Scientist: The target is an HTH psq-type domain-containing protein from Bacillaceae: MNLKYDWEQAERYFIGSGEESGLTLKDTSEQFNIPYQTVRRYAAAHKWHSRRYRAWIKKKHGMEFEDHLKALHDEVMNGG

The starting antibody Fv, numbered sequentially along each chain, is: VH: EVTLKESGPALVKPTQTLTLTCTFSGFSLTERGVTVGWIRQPPGKALEWLANIYWDDTKNYNPSLKNRLTISKDTSKNQVVLTMTNMDPVDTATYYCARMYGYVLFVWGQGTMVTVSS VL: DIQMTQSPSSLSASVGDRVTITCLASEDIDYTLAWYQQKPGKAPKLLIYAVDFLASGVPSRFSGSGSGTDYTLTISSLQPEDFATYYCQQGVYFSVTFGGGTKVEIK

Backbone model:
Amino acid sequence: MNLKYDWEQAERYFIGSGEESGLTLKDTSEQFNIPYQTVRRYAAAHKWHSRRYRAWIKKKHGMEFEDHLKALHDEVMNGG
Amino acid sequence: EVTLKESGPALVKPTQTLTLTCTFSGFSLTERGVTVGWIRQPPGKALEWLANIYWDDTKNYNPSLKNRLTISKDTSKNQVVLTMTNMDPVDTATYYCARMYGYVLFVWGQGTMVTVSS
Amino acid sequence: DIQMTQSPSSLSASVGDRVTITCLASEDIDYTLAWYQQKPGKAPKLLIYAVDFLASGVPSRFSGSGSGTDYTLTISSLQPEDFATYYCQQGVYFSVTFGGGTKVEIK
């Protein structure tokens, strides 16, 4: 458990920002006073980018990631 | 059949603003999930993403170029327009538009070469 | 935030060779990766998306694999029409990022 840093709030800040915000891991590092490389390791281990992207898919496309992947397959195979 | 075609000037002088139009057919930018993006490629160099515009009119820009780029659409004309200010010789490139869904650029235009020179 | 490092930058191979191109992401991109082929004077063409799904009309000698930060494109038996430049592309992060490209040339 990383009690030294407020990972719950840092995670909420990054993932909750949404894909379109452009908010970075460096911004998160500065906001929470966590060393950048430490944020990068934690974000990688906890899949922050993927989780933010999947949340954005749900918000933007109105579907779960798996359904979006099916729609993507349909578009690629039938839309070109 | 989905097609896209880029149009705009072949020659631009330094400091001028470049305006490129992507005219497409075979899809509508009003359909959920449909996105159009712009990519450029300097001669002999790698692809560089510039911007995209979503069906709901939200926009994403390459952060290194954000202050110079504007993307817009006219869904009634099936067009997407990219404007890039303060052109410089390093911006000489082939400019492509592409149909996207999610992150995937699955149909590309043929590209248009833009030379920035006095 | 996400950098894509593609290797090698160029390679020479003979028809029939197995060719492997790698793409390393600076952060985990969780299978959100595409590969494009570009022939001289032509626009790029989508080959593979979601790591290992072939786009329409792409021959089965092309395959993709990988997870996390490490991804590969493999051409199992190189054909004359496969001489091109190949690009990987991540799509998890806000900014779309391409790798630097791998030029595949005839030996």
């Amino acid at each position: 458990m990383n009690l030294k840093y407020d990972w719950e709030q840092a995670e909420r800040y990054f993932i909750g920002s949404g894909e379109e915000s452009g908010l970075t891991l460096k911004d998160t590092s500065e906001q929470f006073n966590i060393p950048y490389q430490t944020v990068r390791r934690y974000a990688a281990a906890h899949k922050w980018h993927s989780r933010r992207y999947r949340a954005w898919i749900k918000k933007k496309h109105g579907m779960e990631f798996e359904d979006h992947l099916k729609a993507l397959h349909d578009e690629v195979m039938n839309g070109g | 059949e989905v097609t896209l075609k880029e149009s705009g000037p072949a020659l631009v002088k330094p400091t001028q603003t470049l305006t490129l139009t992507c005219t497409f057919s075979g899809f509508s930018l009003t359909e959920r999930g449909v996105t159009v993006g712009w990519i450029r490629q300097p001669p002999g160099k790698a692809l560089e993403w510039l911007a995209n515009i979503y069906w709901d009119d939200t926009k994403n820009y390459n952060p290194s170029l954000k202050n110079r780029l504007t993307i817009s659409k006219d869904t009634s004309k099936n067009q997407v327009v990219l404007t890039m200010t303060n052109m410089d010789p390093v911006d000489t490139a082939t400019y492509y538009c592409a149909r996207m869904y999610g992150y995937v650029l699955f149909v590309w235009g043929q590209g248009t070469m833009v030379t920035v020179s006095s | 935030d996400i950098q894509m490092t593609q290797s090698p930058s160029s390679l020479s191979a003979s028809v029939g060779d197995r060719v492997t191109i790698t793409c390393l992401a600076s952060e985990d991109i969780d299978y959100t990766l595409a590969w494009y082929q570009q022939k001289p004077g032509k626009a790029p063409k989508l080959l593979i998306y979601a790591v290992d799904f072939l786009a329409s009309g792409v021959p089965s000698r092309f395959s993709g694999s990988g997870s996390g930060t490490d991804y590969t494109l493999t051409i199992s038996s190189l054909q004359p029409e496969d001489f091109a430049t190949y690009y990987c592309q991540q799509g998890v992060y806000f900014s779309v990022t391409f790798g630097g490209g791998t030029k595949v040339e005839i030996k």

Colleague: All structures and binding outcomes here are computed predictions, not measurements.

Scientist: Are phenylalanine in place of VH Tyr54 and tyrosine in place of VH Asn60 favourable for binding?

Colleague: Yes, they are predicted to be favourable, and this design becomes the template, the best so far, on which the next round builds. Phe54 lies against target Trp56 and Lys60, as the tyrosine does. Asn60 has no lasting contact, whereas the longer Tyr60 reaches target Glu20 and hydrogen-bonds to it. That reach may explain the gain, though the changes come together.

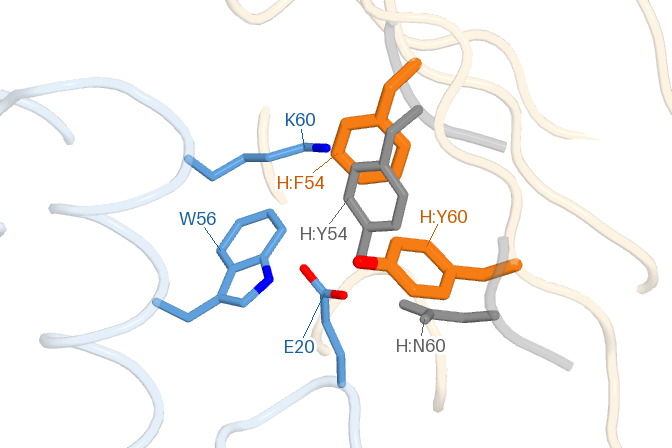
Phenylalanine in place of VH Tyr54 and tyrosine in place of VH Asn60, with old side chains gray, new ones orange, and target Glu20, Trp56 and Lys60 blue. In every panel, a dashed line is a polar contact in that particular model; the text goes by what most predictions agree on, which may be fewer bonds.

Scientist: Are tyrosine in place of VH Phe106 and glycine in place of VL Ala55 deleterious?

Colleague: No, they are modelled as advantageous, and both join the template. Tyr106 keeps the ring against target Glu75 and Val76 and adds a hydrogen bond to Glu75, a plausible benefit of its hydroxyl. VL position 55 only grazes target Val76 and Met77 either way.

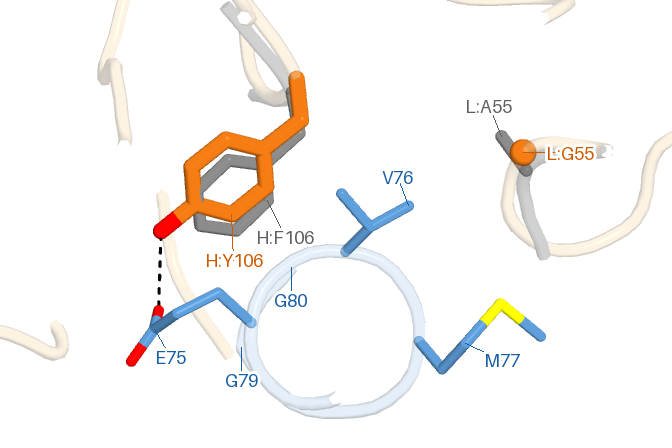
Tyrosine in place of VH Phe106 and glycine in place of VL Ala55, with target Glu75, Val76 and Met77.

Scientist: Are tryptophan in place of VH Tyr101 and proline in place of VL Glu27 likely to reinforce the interaction?

Colleague: No, they are predicted to undermine it severely, so the template stands. Tyr101 rests on target His68, Ala71, Leu72 and Glu75; the bulkier tryptophan loses His68. Glu27 hydrogen-bonds to target Tyr36 and His49, which proline's side chain cannot do. Either loss could matter.

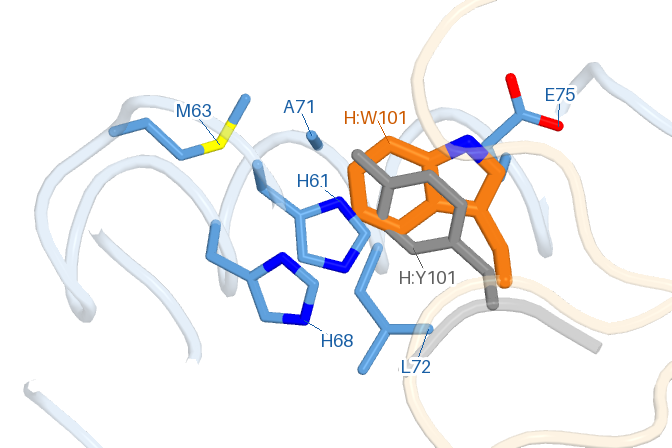
Tryptophan in place of VH Tyr101, with target His68, Ala71, Leu72 and Glu75.

Scientist: Is leucine in place of both VH Gly102 and VL Gly55 favourable?

Colleague: No, the prediction is strongly unfavourable, and both glycines stay. Gly102 skims target Tyr53 and His68, and Gly55 skims target Val76 and Met77. With the leucines, no reliable binding arrangement emerges. Perhaps one site or both lack room for a large side chain.

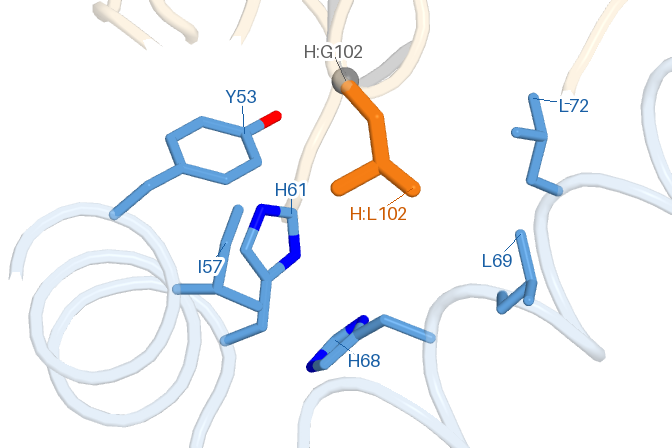
Leucine in place of VH Gly102, with target Tyr53, His68 and Leu72.

Scientist: Are glutamine in place of VL Tyr49 and tryptophan in place of VL Phe53 deleterious?

Colleague: Yes, highly deleterious by prediction, and neither is kept. In the template, framework Tyr49 covers target Leu72, His73 and Val76 and hydrogen-bonds to His73, which VL Phe53 also touches. The variant cannot be placed with confidence, so a disrupted fit along this helix is only an inference.

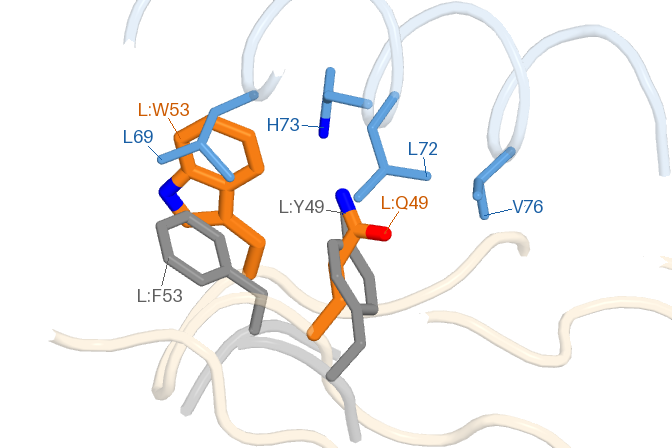
Glutamine in place of VL Tyr49 and tryptophan in place of VL Phe53, with target Leu69, Leu72, His73 and Val76.

Scientist: Would phenylalanine in place of VL Thr32 and serine in place of VL Tyr93 reinforce the interaction?

Colleague: Yes, it is expected to be reinforced, and both enter the template. Thr32 meets only target Tyr53, while Phe32 spans target Ser50, Tyr53 and Phe65, a partly aromatic patch that should suit a ring. Ser93 gives up the tyrosine's contact with target Trp56, although VH Tyr60 now hydrogen-bonds there. The added packing may outweigh that loss.

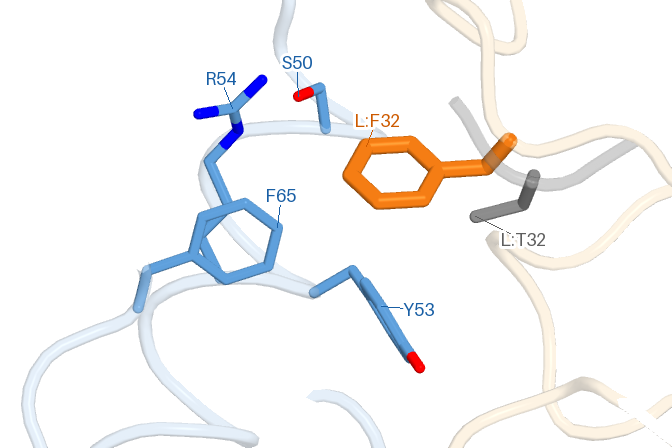
Phenylalanine in place of VL Thr32, with target Ser50, Tyr53, Arg54 and Phe65.

Scientist: Are tyrosine in place of VH Phe54 and aspartate in place of VL Gly91 favourable?

Colleague: They are computed to be about neutral, so the template is unchanged. The restored tyrosine keeps target Trp56 but loses Lys60, and VL position 91 hardly reaches target Tyr53 with either residue. This hints that VH Tyr60 matters more than Phe54 in the first round, without isolating it.

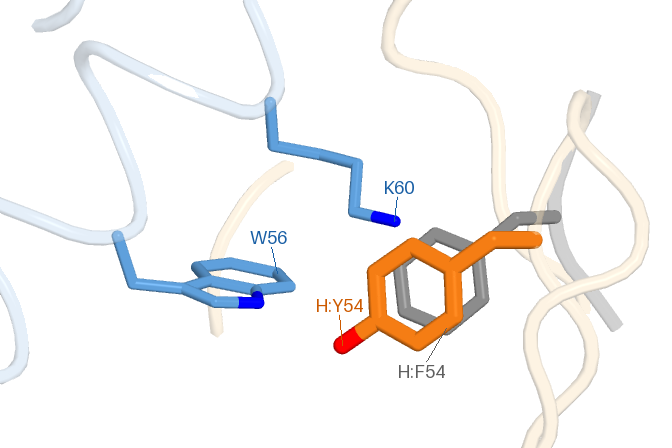
Tyrosine in place of VH Phe54, with target Trp56 and Lys60.

Scientist: Do leucine in place of VL Asp28 and serine in place of VL Phe53 harm binding?

Colleague: Yes, predicted binding falls sharply, and both are dropped. Asp28 sits against target Ala44 and forms a salt bridge with Lys47; leucine touches that lysine but cannot pair with its charge. The small Ser53 loses target His73, and VL Glu27 also loses its bond to target Tyr36, so the damage may have several sources.

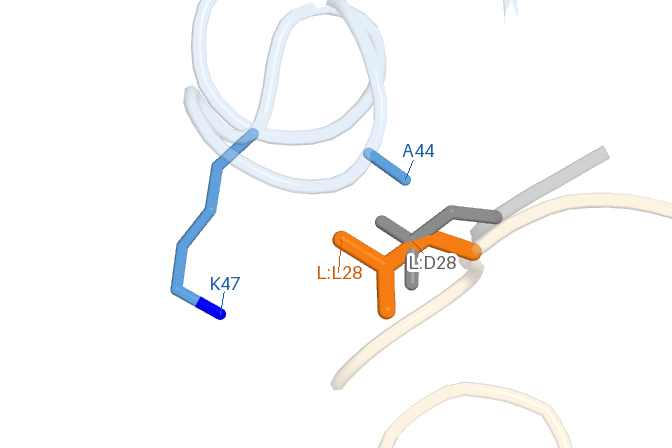
Leucine in place of VL Asp28, with target Ala44 and Lys47.

Scientist: Are isoleucine in place of VL Tyr31 and glycine in place of VL Ser56 likely to strengthen the interaction?

Colleague: Yes, it is modelled as stronger, and the template takes both. Tyr31 has no stable partner, whereas Ile31 nestles against target Phe65 and Leu69, plausibly extending the hydrophobic contact beside VL Phe32. Gly56 only brushes target Met77, against which the serine rests.

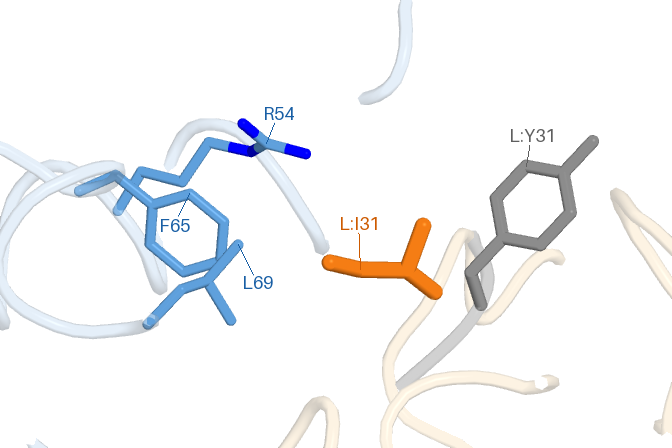
Isoleucine in place of VL Tyr31, with target Arg54, Phe65 and Leu69.

Scientist: Are threonine in place of VH Tyr101 and histidine in place of VL Val92 favourable?

Colleague: No, they are predicted to be very unfavourable, and the template holds. Threonine keeps target Leu72 and hydrogen-bonds to Glu75, but loses His68 and Ala71. His92 retains valine's contact with target His49 and adds Ser50. The new contacts apparently cannot replace the ring's broad coverage, though the histidine may carry its own cost.

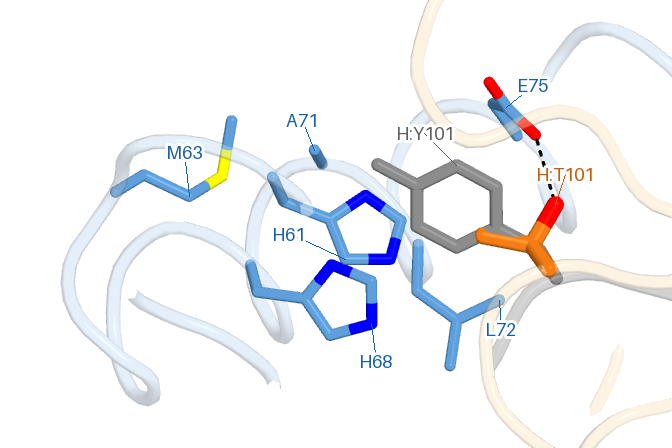
Threonine in place of VH Tyr101, with target His68, Ala71, Leu72 and Glu75.

Scientist: Are asparagine in place of VH Arg99 and aspartate in place of VL Glu27 deleterious?

Colleague: Yes, the computed loss is large, so neither carries forward. Arg99 forms a salt bridge with target Glu75 and bonds to the backbone of Gly79; the short, neutral asparagine does neither. Asp27 keeps its charge and touches target His49, but loses the hydrogen bonds to Tyr36 and His49, suggesting that length matters here too.

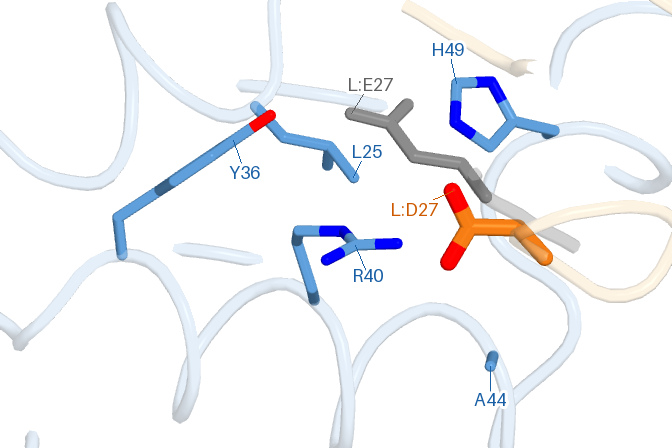
Aspartate in place of VL Glu27, with target Leu25, Tyr36, Arg40 and His49.

Scientist: Would serine in place of VL Gly56 and proline in place of VL Phe94 reinforce the interaction?

Colleague: No, predicted binding is left much as it is, and the template stays. Ser56 regains target Met77. Pro94 still touches target Glu19 but loses the backbone hydrogen bond to it, along with contacts to Glu20 and Trp56. VH Tyr103 gains a bond to target Glu19, which may compensate.

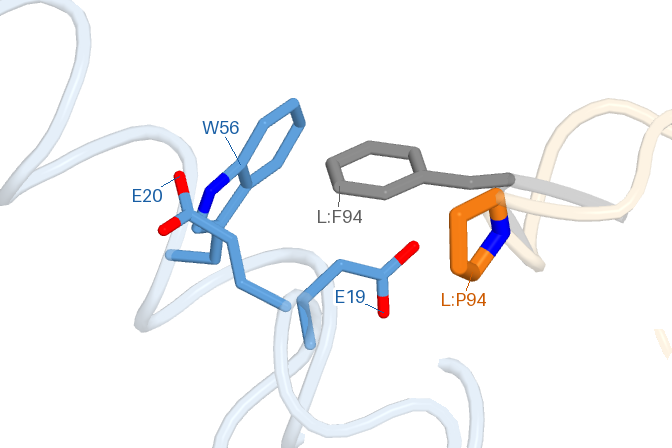
Proline in place of VL Phe94, with target Glu19, Glu20 and Trp56.

Scientist: Are glutamate in place of VL Tyr49 and lysine in place of VL Gly55 favourable?

Colleague: No, they are modelled as highly unfavourable, and both are set aside. There is no trustworthy complex to inspect. In the template, these positions lie by target Leu72, His73, Val76 and Met77, a largely nonpolar stretch where burying charges could be costly.

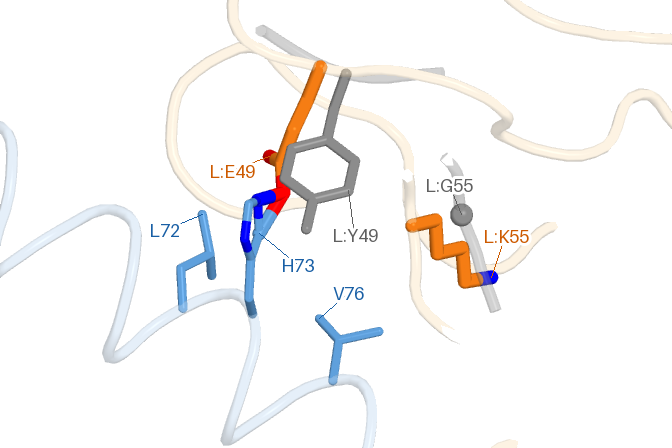
Glutamate in place of VL Tyr49 and lysine in place of VL Gly55, with target Leu72, His73 and Val76.

Scientist: Is methionine in place of both VL Glu27 and VL Tyr49 deleterious?

Colleague: Yes, binding is expected to suffer greatly, so the template remains. Met27 still touches target Leu25 and His49, and Met49 still covers target Leu72, His73 and Val76. However, the hydrogen bonds to target Tyr36, His49 and His73 vanish. Packing alone seems insufficient at one or both positions.

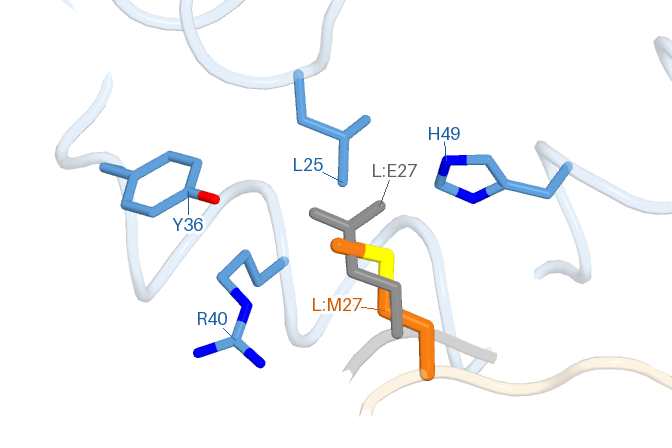
Methionine in place of VL Glu27, with target Leu25, Tyr36, Arg40 and His49.

Scientist: Are leucine in place of VH Tyr101 and histidine in place of VL Phe94 likely to reinforce the interaction?

Colleague: No, they are predicted to undermine it, and neither is adopted. Leu101 keeps target His68, Leu72 and Glu75 but loses Ala71. His94 preserves the backbone bond to target Glu19 and the contact with Trp56, but loses Glu20. Thinner packing at either site may explain the decline.

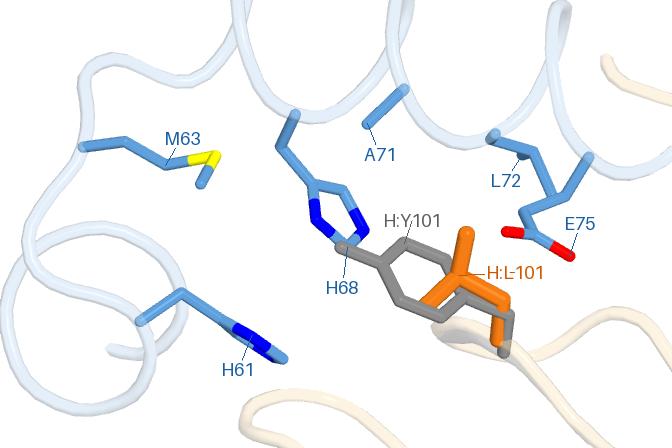
Leucine in place of VH Tyr101, with target His68, Ala71, Leu72 and Glu75.

Scientist: Which design is best overall?

Colleague: The template from round nine, with a confidently modelled interface and far better predicted binding than the start. It carries VH Phe54, Tyr60 and Tyr106, and VL Ile31, Phe32, Gly55, Gly56 and Ser93: VH: EVTLKESGPALVKPTQTLTLTCTFSGFSLTERGVTVGWIRQPPGKALEWLANIFWDDTKYYNPSLKNRLTISKDTSKNQVVLTMTNMDPVDTATYYCARMYGYVLYVWGQGTMVTVSS VL: DIQMTQSPSSLSASVGDRVTITCLASEDIDIFLAWYQQKPGKAPKLLIYAVDFLGGGVPSRFSGSGSGTDYTLTISSLQPEDFATYYCQQGVSFSVTFGGGTKVEIK

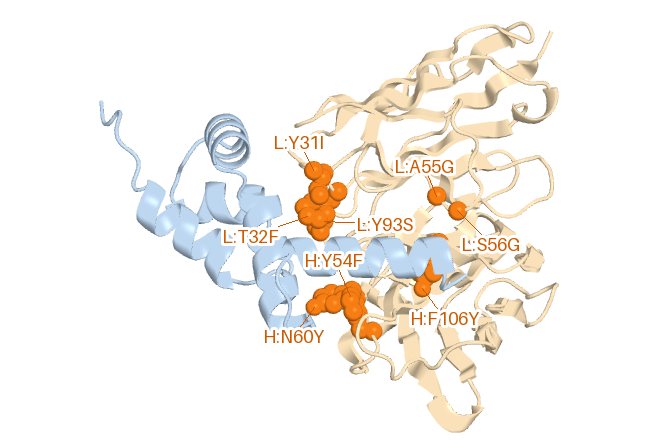
The whole final complex, with the target pale blue, the binder pale orange, and side chains that differ from the start as orange spheres.

Scientist: What does this target want from a binder?

Colleague: The changes come in pairs, so individual roles are inferred. Along the target helix from His68 to Val76, the predictions favour tyrosines at VH 101, VH 106 and VL 49, which supply broad packing and, for the latter two, hydrogen bonds. They also favour the long, positive VH Arg99 opposite target Glu75.

In the first VL loop, they favour glutamate at 27 to reach target Tyr36 and His49, aspartate at 28 to pair with target Lys47, and hydrophobic Ile31 and Phe32 over target Tyr53, Phe65 and Leu69. Tyrosine at VH 60 adds reach to target Glu20, while VH 54 and VL 56 appear more tolerant.

The predictions argue against resizing VH Tyr101, putting large side chains at VH 102 or VL 55, and giving up the salt bridges or hydrogen bonds of VH Arg99 and VL Glu27, Asp28 and Tyr49, even when the replacement still touches the target.